User: What is the starting design, and how does it sit on its target?

Reply: It is a nanobody against repressor protein CI from Enterobacterales, possibly just one domain of it. All structures and binding changes here are computed, not measured.

Target: MKKLSERLNHAMIEMGVSSQSELARRSGVQQSIISKILSGKNETSKFSGKLASALGISADWLINGVGSMLGSNGKELNKIDASLQVDVWDESGKTGDVVLWMEQLPKHFRAYIMKKSSGVAEAPAGAIVVVDPTAKPGNGELIVTKIHNEISTYRFLEGGNGLGFLEVDDSRIPLSEITDPSCILGVAEQIFVRKLRK

Starting nanobody: QVQLQESGGGLVQAGGSLRLSCAVSGSTFPWLTMGWYRQAPGKQREFVASIAGNGYTSYRDSVKGRFTISRDNAKNTVYLQMNSLKPEDTAVYYCNAVDRSSRSGRESEDYWGQGTQVTVSS

Folding the sequences together gives this model.
């Protein structure tokens, strides 16, 4: 979730406070301000501390999308935190590590972290690529692969009666024909890239 | 047109094993999600196992550890190895093929075989 409006809406649903008037009552923030934040007309962080406190969530997560929505408080917070976890996989399989996602995703989804740049701009080094391992790739969609024990991301291209091709952004690199569909670990559903330099 | 033909059903004693096969024609088999469903008399059809084109598998809890789904893309065939069979596994077993390419949902074209009877005697 890239916007304050999206994070606030998500948090209201997950914390069981779907009424704007009830959030206003709990937080002391005027309902008209909450409405403007939810519609995207107000991006200010001025009220986010009060809203986060009223929802029992992390202010840093609400304001900046950083860290966990719930922090590390209590049994109820742990249950919500677990529902936002996505299992991390690598070239050896399930790692036992998790990443915290900003929304609940289907339980079978898997996260792959790019150890180096993949050759597509959408998935640079450090990118977290969340895949659906059950989906059939469509033309032009991004996929995570394991080829020669290396995890990477490619663009999938349909190819006539064959299994299709792998494409990277660099046009000097020819298309690679897919010969074994088991190299496809899943279709990319969401990609998170943190850009730290300004 | 996609066509599915099951085989390998029959009568087996409890604790025994069977291997079901499903041959697929008329489609790009490697991209299909293949599965097995079963229906006992008077009951609704229920999911047993599935295998995606990339080899991702799913199982009904009651068959985990006893049943193994596999595929041979060169032969356009999916298999269900059923071990440690119980009388409650008695049903007609149906092969299923699904094309799951939509990003907005999991709905796609479903194809079904005619079914093969599995009977587990006590």
């Amino acid at each position: 979730m890239k916007k304050l409006s999206e994070r606030l809406n998500h948090a209201m649903i997950e914390m069981g406070v779907s009424s704007q008037s009830e959030l206003a009552r709990r937080s002391g923030v005027q309902q008209s301000i909450i409405s403007k934040i939810l519609s995207g007309k107000n991006e200010t962080s001025k009220f986010s501390g009060k809203l986060a406190s009223a929802l029992g969530i992390s202010a840093d997560w609400l304001i900046n999308g950083v860290g966990s929505m719930l922090g590390s408080n209590g049994k109820e917070l742990n249950k919500i935190d677990a529902s936002l976890q996505v299992d991390v996989w690598d070239e050896s399989g399930k790692t036992g590590d998790v990443v915290l996602w900003m929304e609940q995703l289907p339980k079978h989804f898997r996260a792959y972290i790019m150890k180096k740049s993949s050759g597509v701009a959408e998935a640079p080094a450090g990118a977290i690529v969340v895949v659906d391992p059950t989906a059939k790739p469509g033309n032009g969609e991004l996929i995570v692969t394991k080829i020669h024990n290396e995890i990477s991301t490619y663009r999938f291209l349909e190819g006539g009666n064959g299994l299709g091709f792998l494409e990277v952004d660099d046009s000097r690199i020819p298309l690679s024909e897919i010969t074994d569909p088991s190299c496809i670990l899943g279709v990319a559903e969401q990609i998170f890239v943190r850009k730290l330099r300004k | 047109q996609v066509q599915l033909q099951e085989s390998g059903g029959g009568l087996v004693q409890a604790g025994g094993s069977l291997r079901l096969s499903c041959a697929v024609s008329g489609s790009t088999f490697p991209w299909l999600t293949m599965g097995w469903y079963r229906q006992a008399p008077g009951k609704q059809r229920e999911f047993v196992a599935s295998i995606a084109g990339n080899g991702y598998t799913s199982y009904r809890d009651s068959v985990k550890g006893r049943f193994t789904i596999s595929r041979d893309n060169a032969k356009n065939t999916v298999y269900l190895q059923m071990n440690s069979l119980k009388p409650e596994d008695t049903a007609v077993y149906y092969c299923n093929a699904v094309d799951r390419s939509s990003r907005s949902g999991r709905e796609s074209e479903d194809y079904w075989g005619q079914g093969t009877q599995v009977t587990v005697s006590s």

Numbering runs sequentially along each chain, not by an antibody scheme. In CDR1, the binder's P30 rests on target L163, and W31 lies against target K136, P137, F156, L163, P181 and I184. In CDR2, N54 hydrogen-bonds to the backbone of target P133 and I184, while Y56 covers target R110, P133 and T134. In CDR3, D99 forms a salt bridge with target K136, R100 makes a backbone hydrogen bond to that lysine, and R103 pairs with target E141.

User: Each trial builds on the best design so far, the incumbent. Which binds more strongly, the start or a variant with G53F and N54T?

Reply: The variant is predicted to be stronger and becomes the incumbent. G53 only grazes target P181, whereas F53 lies against A135, K136, P181 and I184. T54 keeps the hydrogen bond to target P133 and trades the one to I184 for packing against P133, I184 and L185. Y56 also reaches target H108. Added nonpolar contact plausibly helps, though neither swap is isolated.

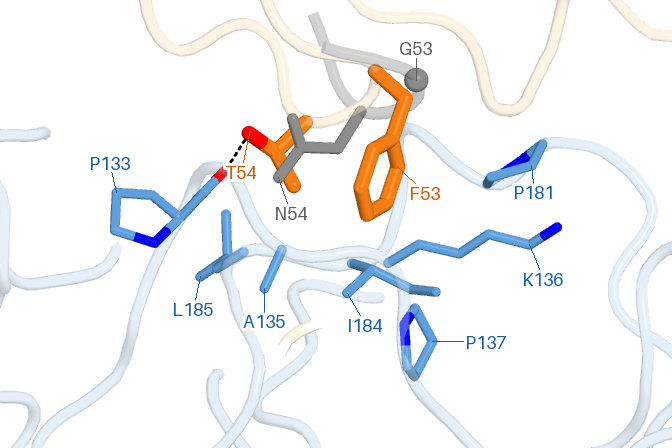
G53F and N54T near target P133, K136, P181 and I184, with old side chains gray, new ones orange and target residues blue. Throughout, dashed lines are the polar contacts of just the one model drawn; the text follows the consensus of the predictions, so the two can differ.

User: Does S102P increase binding, decrease it or leave it unchanged?

Reply: Predicted binding is essentially unchanged, so the incumbent stays. In CDR3, S102 hydrogen-bonds to the backbone of target K136 and to E141. Proline has neither a hydroxyl nor a backbone NH, and merely brushes target K136, P137 and G138. Those bonds seem to contribute little overall.

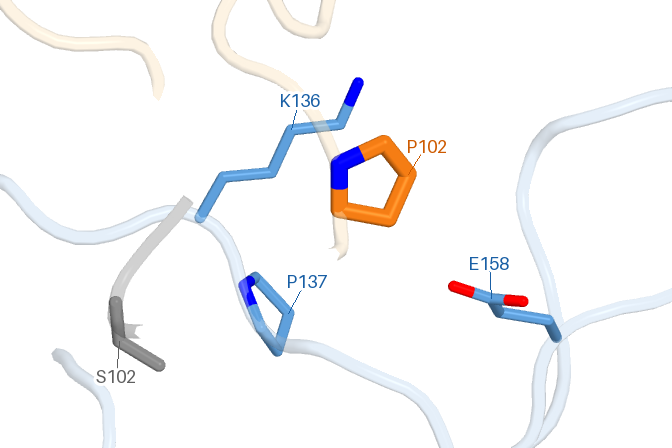
S102P near target K136, P137 and E158, with the old binder overlaid on the new pose.

User: Would F53A with R100K tighten or loosen the grip?

Reply: Tighten it, by prediction, and both swaps carry forward. A53 gives up the ring's packing and only skims target P181 and S182. K100 loses the backbone bond to target K136, lightly touching it and T134, and T54 stops packing against P133 and L185. However, W31 gains a hydrogen bond to the backbone of target L163. Perhaps less bulk nearby lets the tryptophan settle better, but the credit cannot be divided between the swaps.

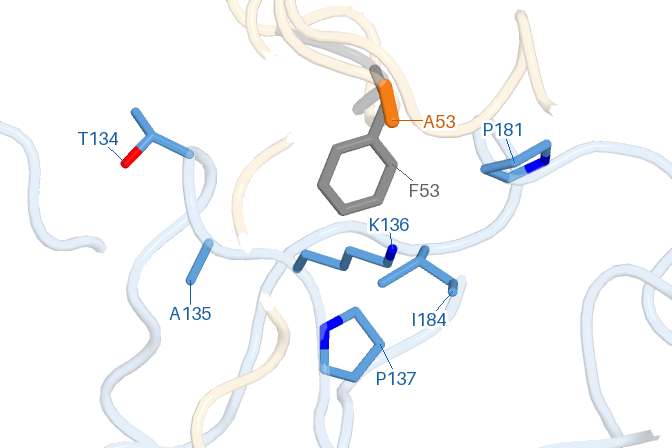
F53A beside target A135, K136, P181 and I184.

User: How does P30S with Y56S rank against the incumbent?

Reply: The incumbent is predicted to bind far more strongly. P30 had rested on target L163 and P181, and Y56 on H108, R110, P133 and T134. The variant cannot be placed reliably, so its contacts are unknown. Small, polar serines probably cannot replace the surfaces of these rings, though either swap could be the main cause.

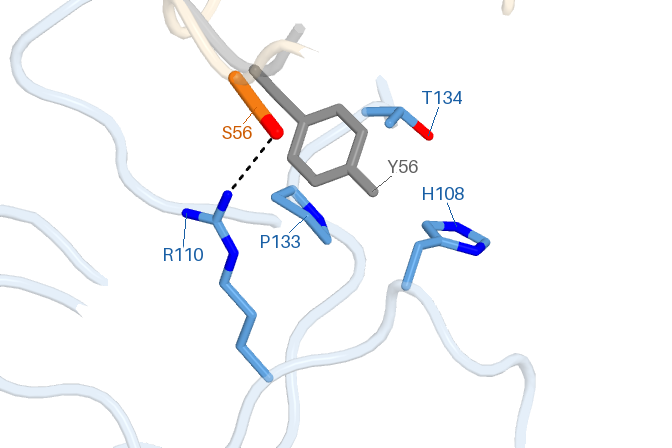
Y56S with target H108, R110, P133 and T134.

User: How would you classify the effect of T54G with K100R?

Reply: As a large predicted decrease. G54 loses threonine's bond to target P133 and its packing on I184, leaving faint contact with P181, S182 and I184. R100 just grazes target K136, and W31 loses its bond to L163. Since arginine at 100 was present in earlier incumbents, glycine is the likelier culprit, but that is an inference.

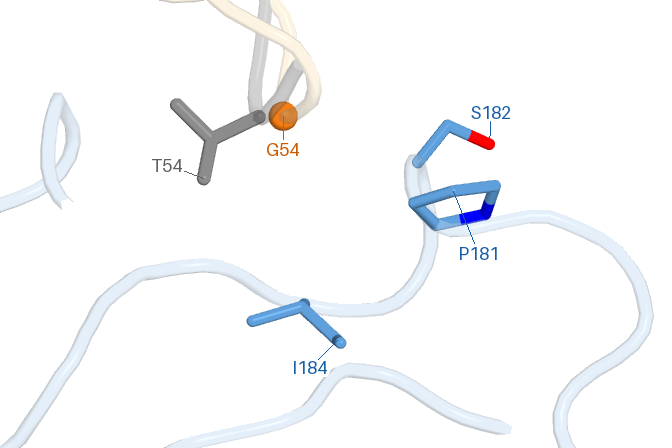
T54G near target P181, S182 and I184, with the old binder overlaid on the new pose.

User: What do P30W and W31M do to the grip?

Reply: They are expected to loosen it greatly. No dependable pose emerges to show new contacts. W31 had spanned the largely hydrophobic patch around target F156, L163, P181 and I184, with P30 alongside. Flexible methionine lacks its broad face and ring NH, and a tryptophan at 30 may fit poorly where compact proline sat.

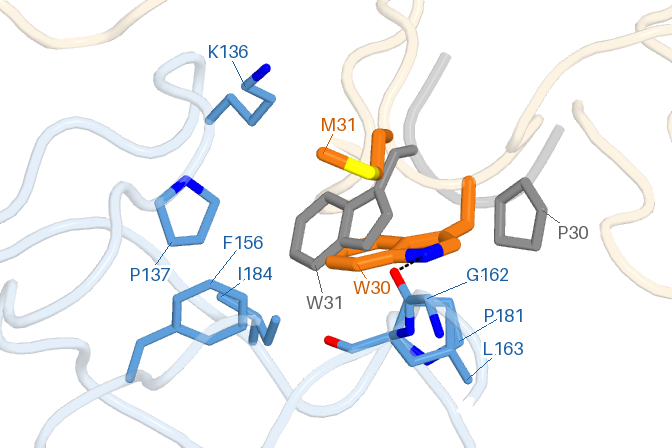
P30W and W31M among target P137, F156, L163, P181 and I184.

User: Which is stronger, the incumbent or a variant with A53V and T54D?

Reply: The incumbent, by a wide predicted margin, and the variant's position is uncertain. A53 had lightly met target P181 and S182, while T54 bonded to P133 and leaned on I184. Aspartate would bring a negative charge beside a backbone carbonyl and nonpolar side chains, a probable mismatch. Valine's branching may also matter, but size alone is a weak explanation, since phenylalanine was accommodated there.

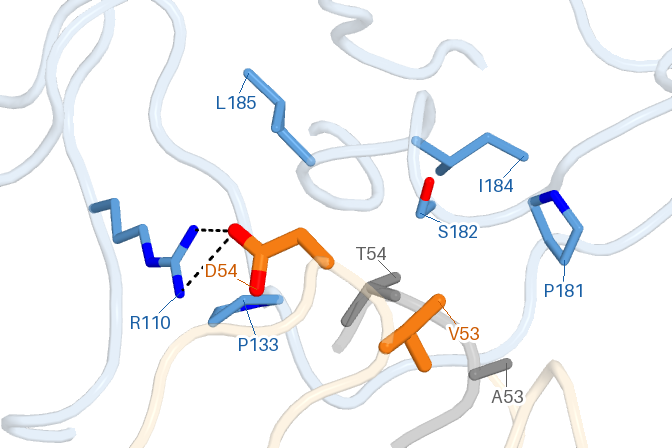
A53V and T54D near target P133, P181, S182 and I184.

User: Is binding increased, decreased or unchanged by T28I with P30W?

Reply: Sharply decreased in the model. In CDR1, T28 brushes target L163, while I28 makes no lasting contact. W30 still meets L163 but not P181. Its neighbour W31 loses the bond to target L163 and its packing with P181 and I184. This suggests that the pair of swaps dislodges W31, so extra hydrophobic bulk brings no benefit.

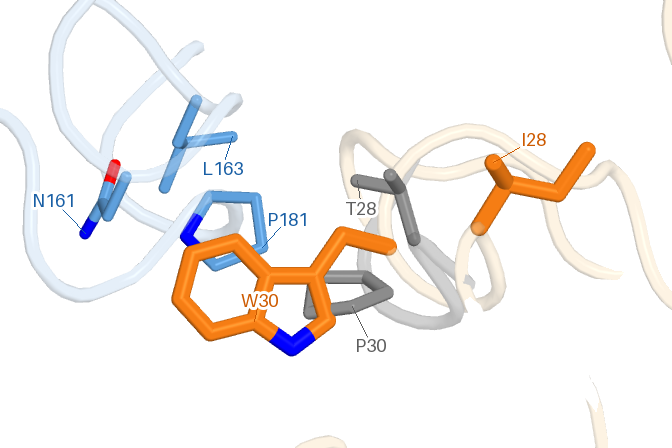
T28I and P30W near target N161, L163 and P181.

User: Would T54N with Y56F tighten or loosen it?

Reply: Loosen it considerably, the prediction says. N54 recovers the starting design's backbone bonds to target P133 and I184 but drops threonine's packing against I184. F56 keeps target R110, P133 and T134 and loses H108, and P30 slips off P181. Threonine's methyl, tyrosine's hydroxyl or both may matter. An added hydrogen bond does not guarantee a better interface.

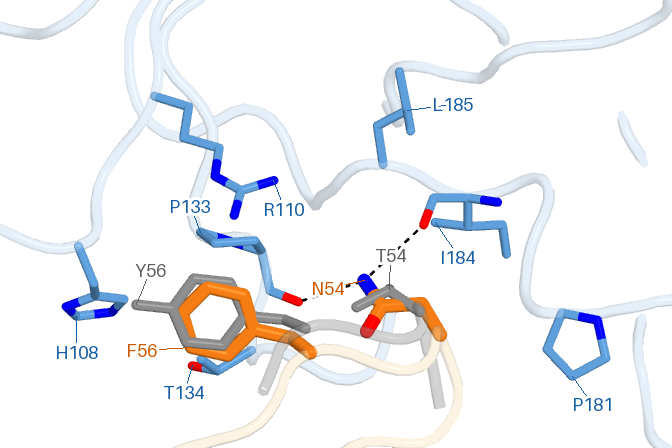
T54N and Y56F with target H108, R110, P133, T134 and I184.

User: Where does P30A with A53G rank?

Reply: Below the incumbent in predicted binding. A30 holds on to target P181 but loses L163, while G53 skims P181 and S182 as alanine does. The missing leucine contact could contribute, as could greater flexibility in both loops.

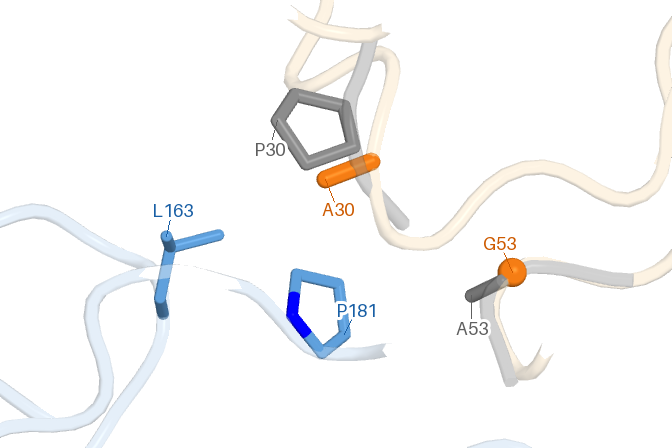
P30A and A53G near target L163 and P181.

User: And how is A53G classified on its own?

Reply: As a predicted decrease. Both residues make only glancing contact with target P181 and S182, so the contacts don't explain it. Alanine's methyl may steady CDR2 or fill a little space. This swap could therefore account for some or all of the previous trial's loss.

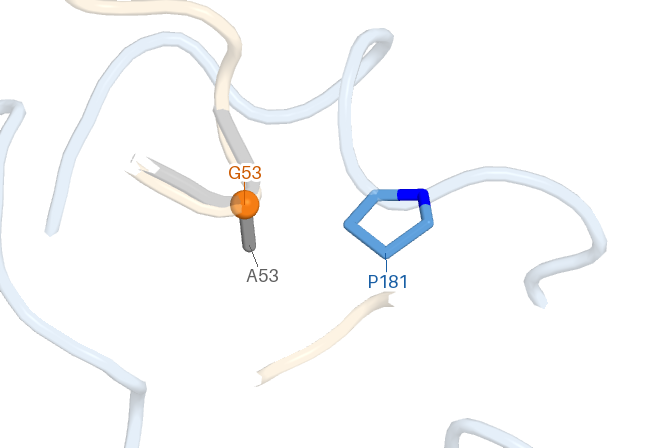
A53G beside target P181.

User: Do K100E and R103F make the grip tighter or looser?

Reply: Looser, as modelled. K100 had light contact with target T134 and K136, and R103 formed a salt bridge with E141. Neither replacement stays in touch with the target, and D99 loses its bridge to K136 too. Removing positive charges while adding a negative one appears to disrupt CDR3's charge pairing.

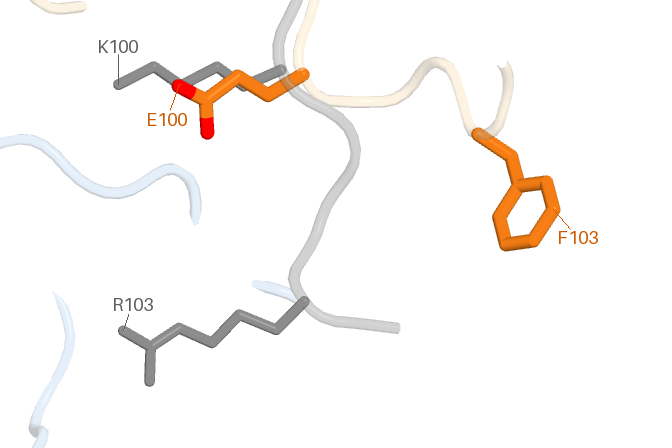
K100E and R103F, with the old binder overlaid on the new pose and no target residue close enough to draw.

User: Which binds more strongly, the incumbent or its S104R variant?

Reply: The variant appears stronger in the prediction and becomes the incumbent. Neither serine nor arginine at this CDR3 position makes persistent contact with the target, so contacts offer no explanation. An effect on loop shape or long-range electrostatics is possible but unproven.

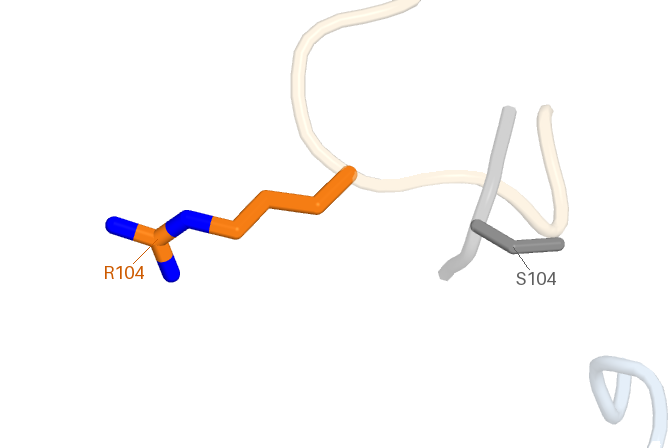
S104R, with the old binder overlaid on the new pose and no target residue close enough to draw.

User: What is the effect of S102P with R104G?

Reply: Predicted binding is about unchanged, and the incumbent keeps S102 and R104. The pose shifts, with position 102 moving from target K136 to P137 and G138, and R103 gaining a salt bridge to target E189. Position 104 still has no steady partner. The new bridge may offset losing R104, or that arginine may not be specifically needed.

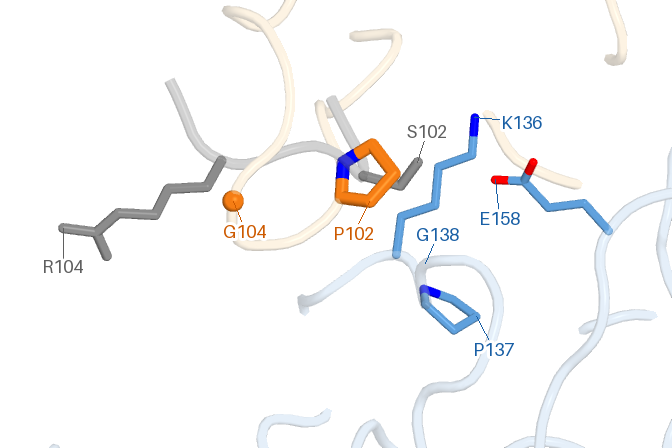
S102P and R104G near target K136, P137, G138 and E158.

User: Would P30T tighten or loosen the grip?

Reply: It is predicted to loosen it greatly. T30 meets target L163 and P181 just as proline does, but hydrogen bonds vanish elsewhere: W31 to target L163, framework N73 to target D180, and K100 to target T134. New contacts from A52 to target T134 and S102 to target E141 do not compensate. Proline's rigid backbone probably helps position W31, and with it the rest of the interface.

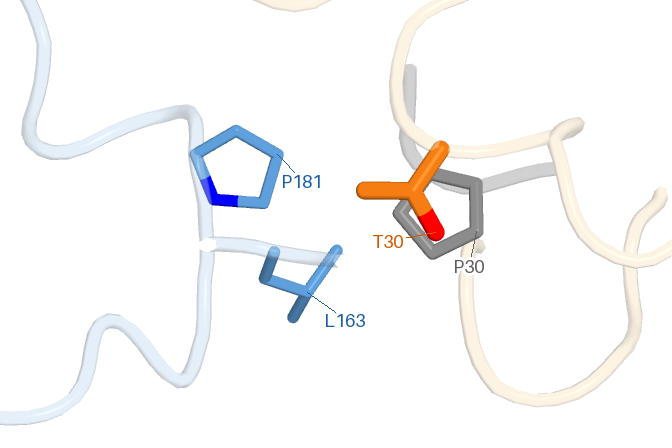
P30T beside target L163 and P181.

User: Which design is best overall?

Reply: The one carrying G53A, N54T, R100K and S104R. It is predicted to bind far better than the start, with moderate confidence in its modelled interface.

Final nanobody: QVQLQESGGGLVQAGGSLRLSCAVSGSTFPWLTMGWYRQAPGKQREFVASIAATGYTSYRDSVKGRFTISRDNAKNTVYLQMNSLKPEDTAVYYCNAVDKSSRRGRESEDYWGQGTQVTVSS

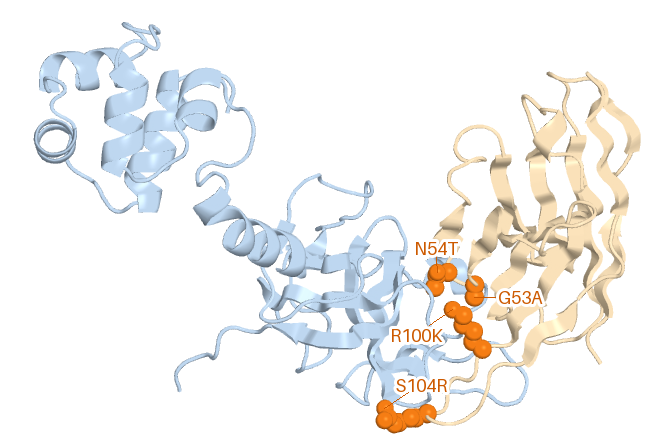
The whole final complex, with the target pale blue, the binder pale orange and side chains that differ from the start as orange spheres.

User: What does this target want from a binder?

Reply: The predictions favor a broad aromatic, W31, on the patch around target F156, L163, P181 and I184, bonded to L163's backbone and flanked by rigid P30. Every variant replacing that proline fares worse, though only P30T isolates it.

In CDR2, they favor alanine over glycine at 53, threonine at 54 to bond with target P133 and lean on I184, and tyrosine at 56 across target H108, R110, P133 and T134. The evidence for 54 and 56 comes from paired swaps.

Around this core, D99 pairs with target K136, K100 bonds to target T134, and N73 to target D180. CDR3 tolerates proline at 102 and seems to prefer keeping its basic residues, though R104's benefit is unexplained. The predictions argue against disturbing P30 or W31, putting glycine or a negative charge at 54, shrinking Y56, and making CDR3 more acidic.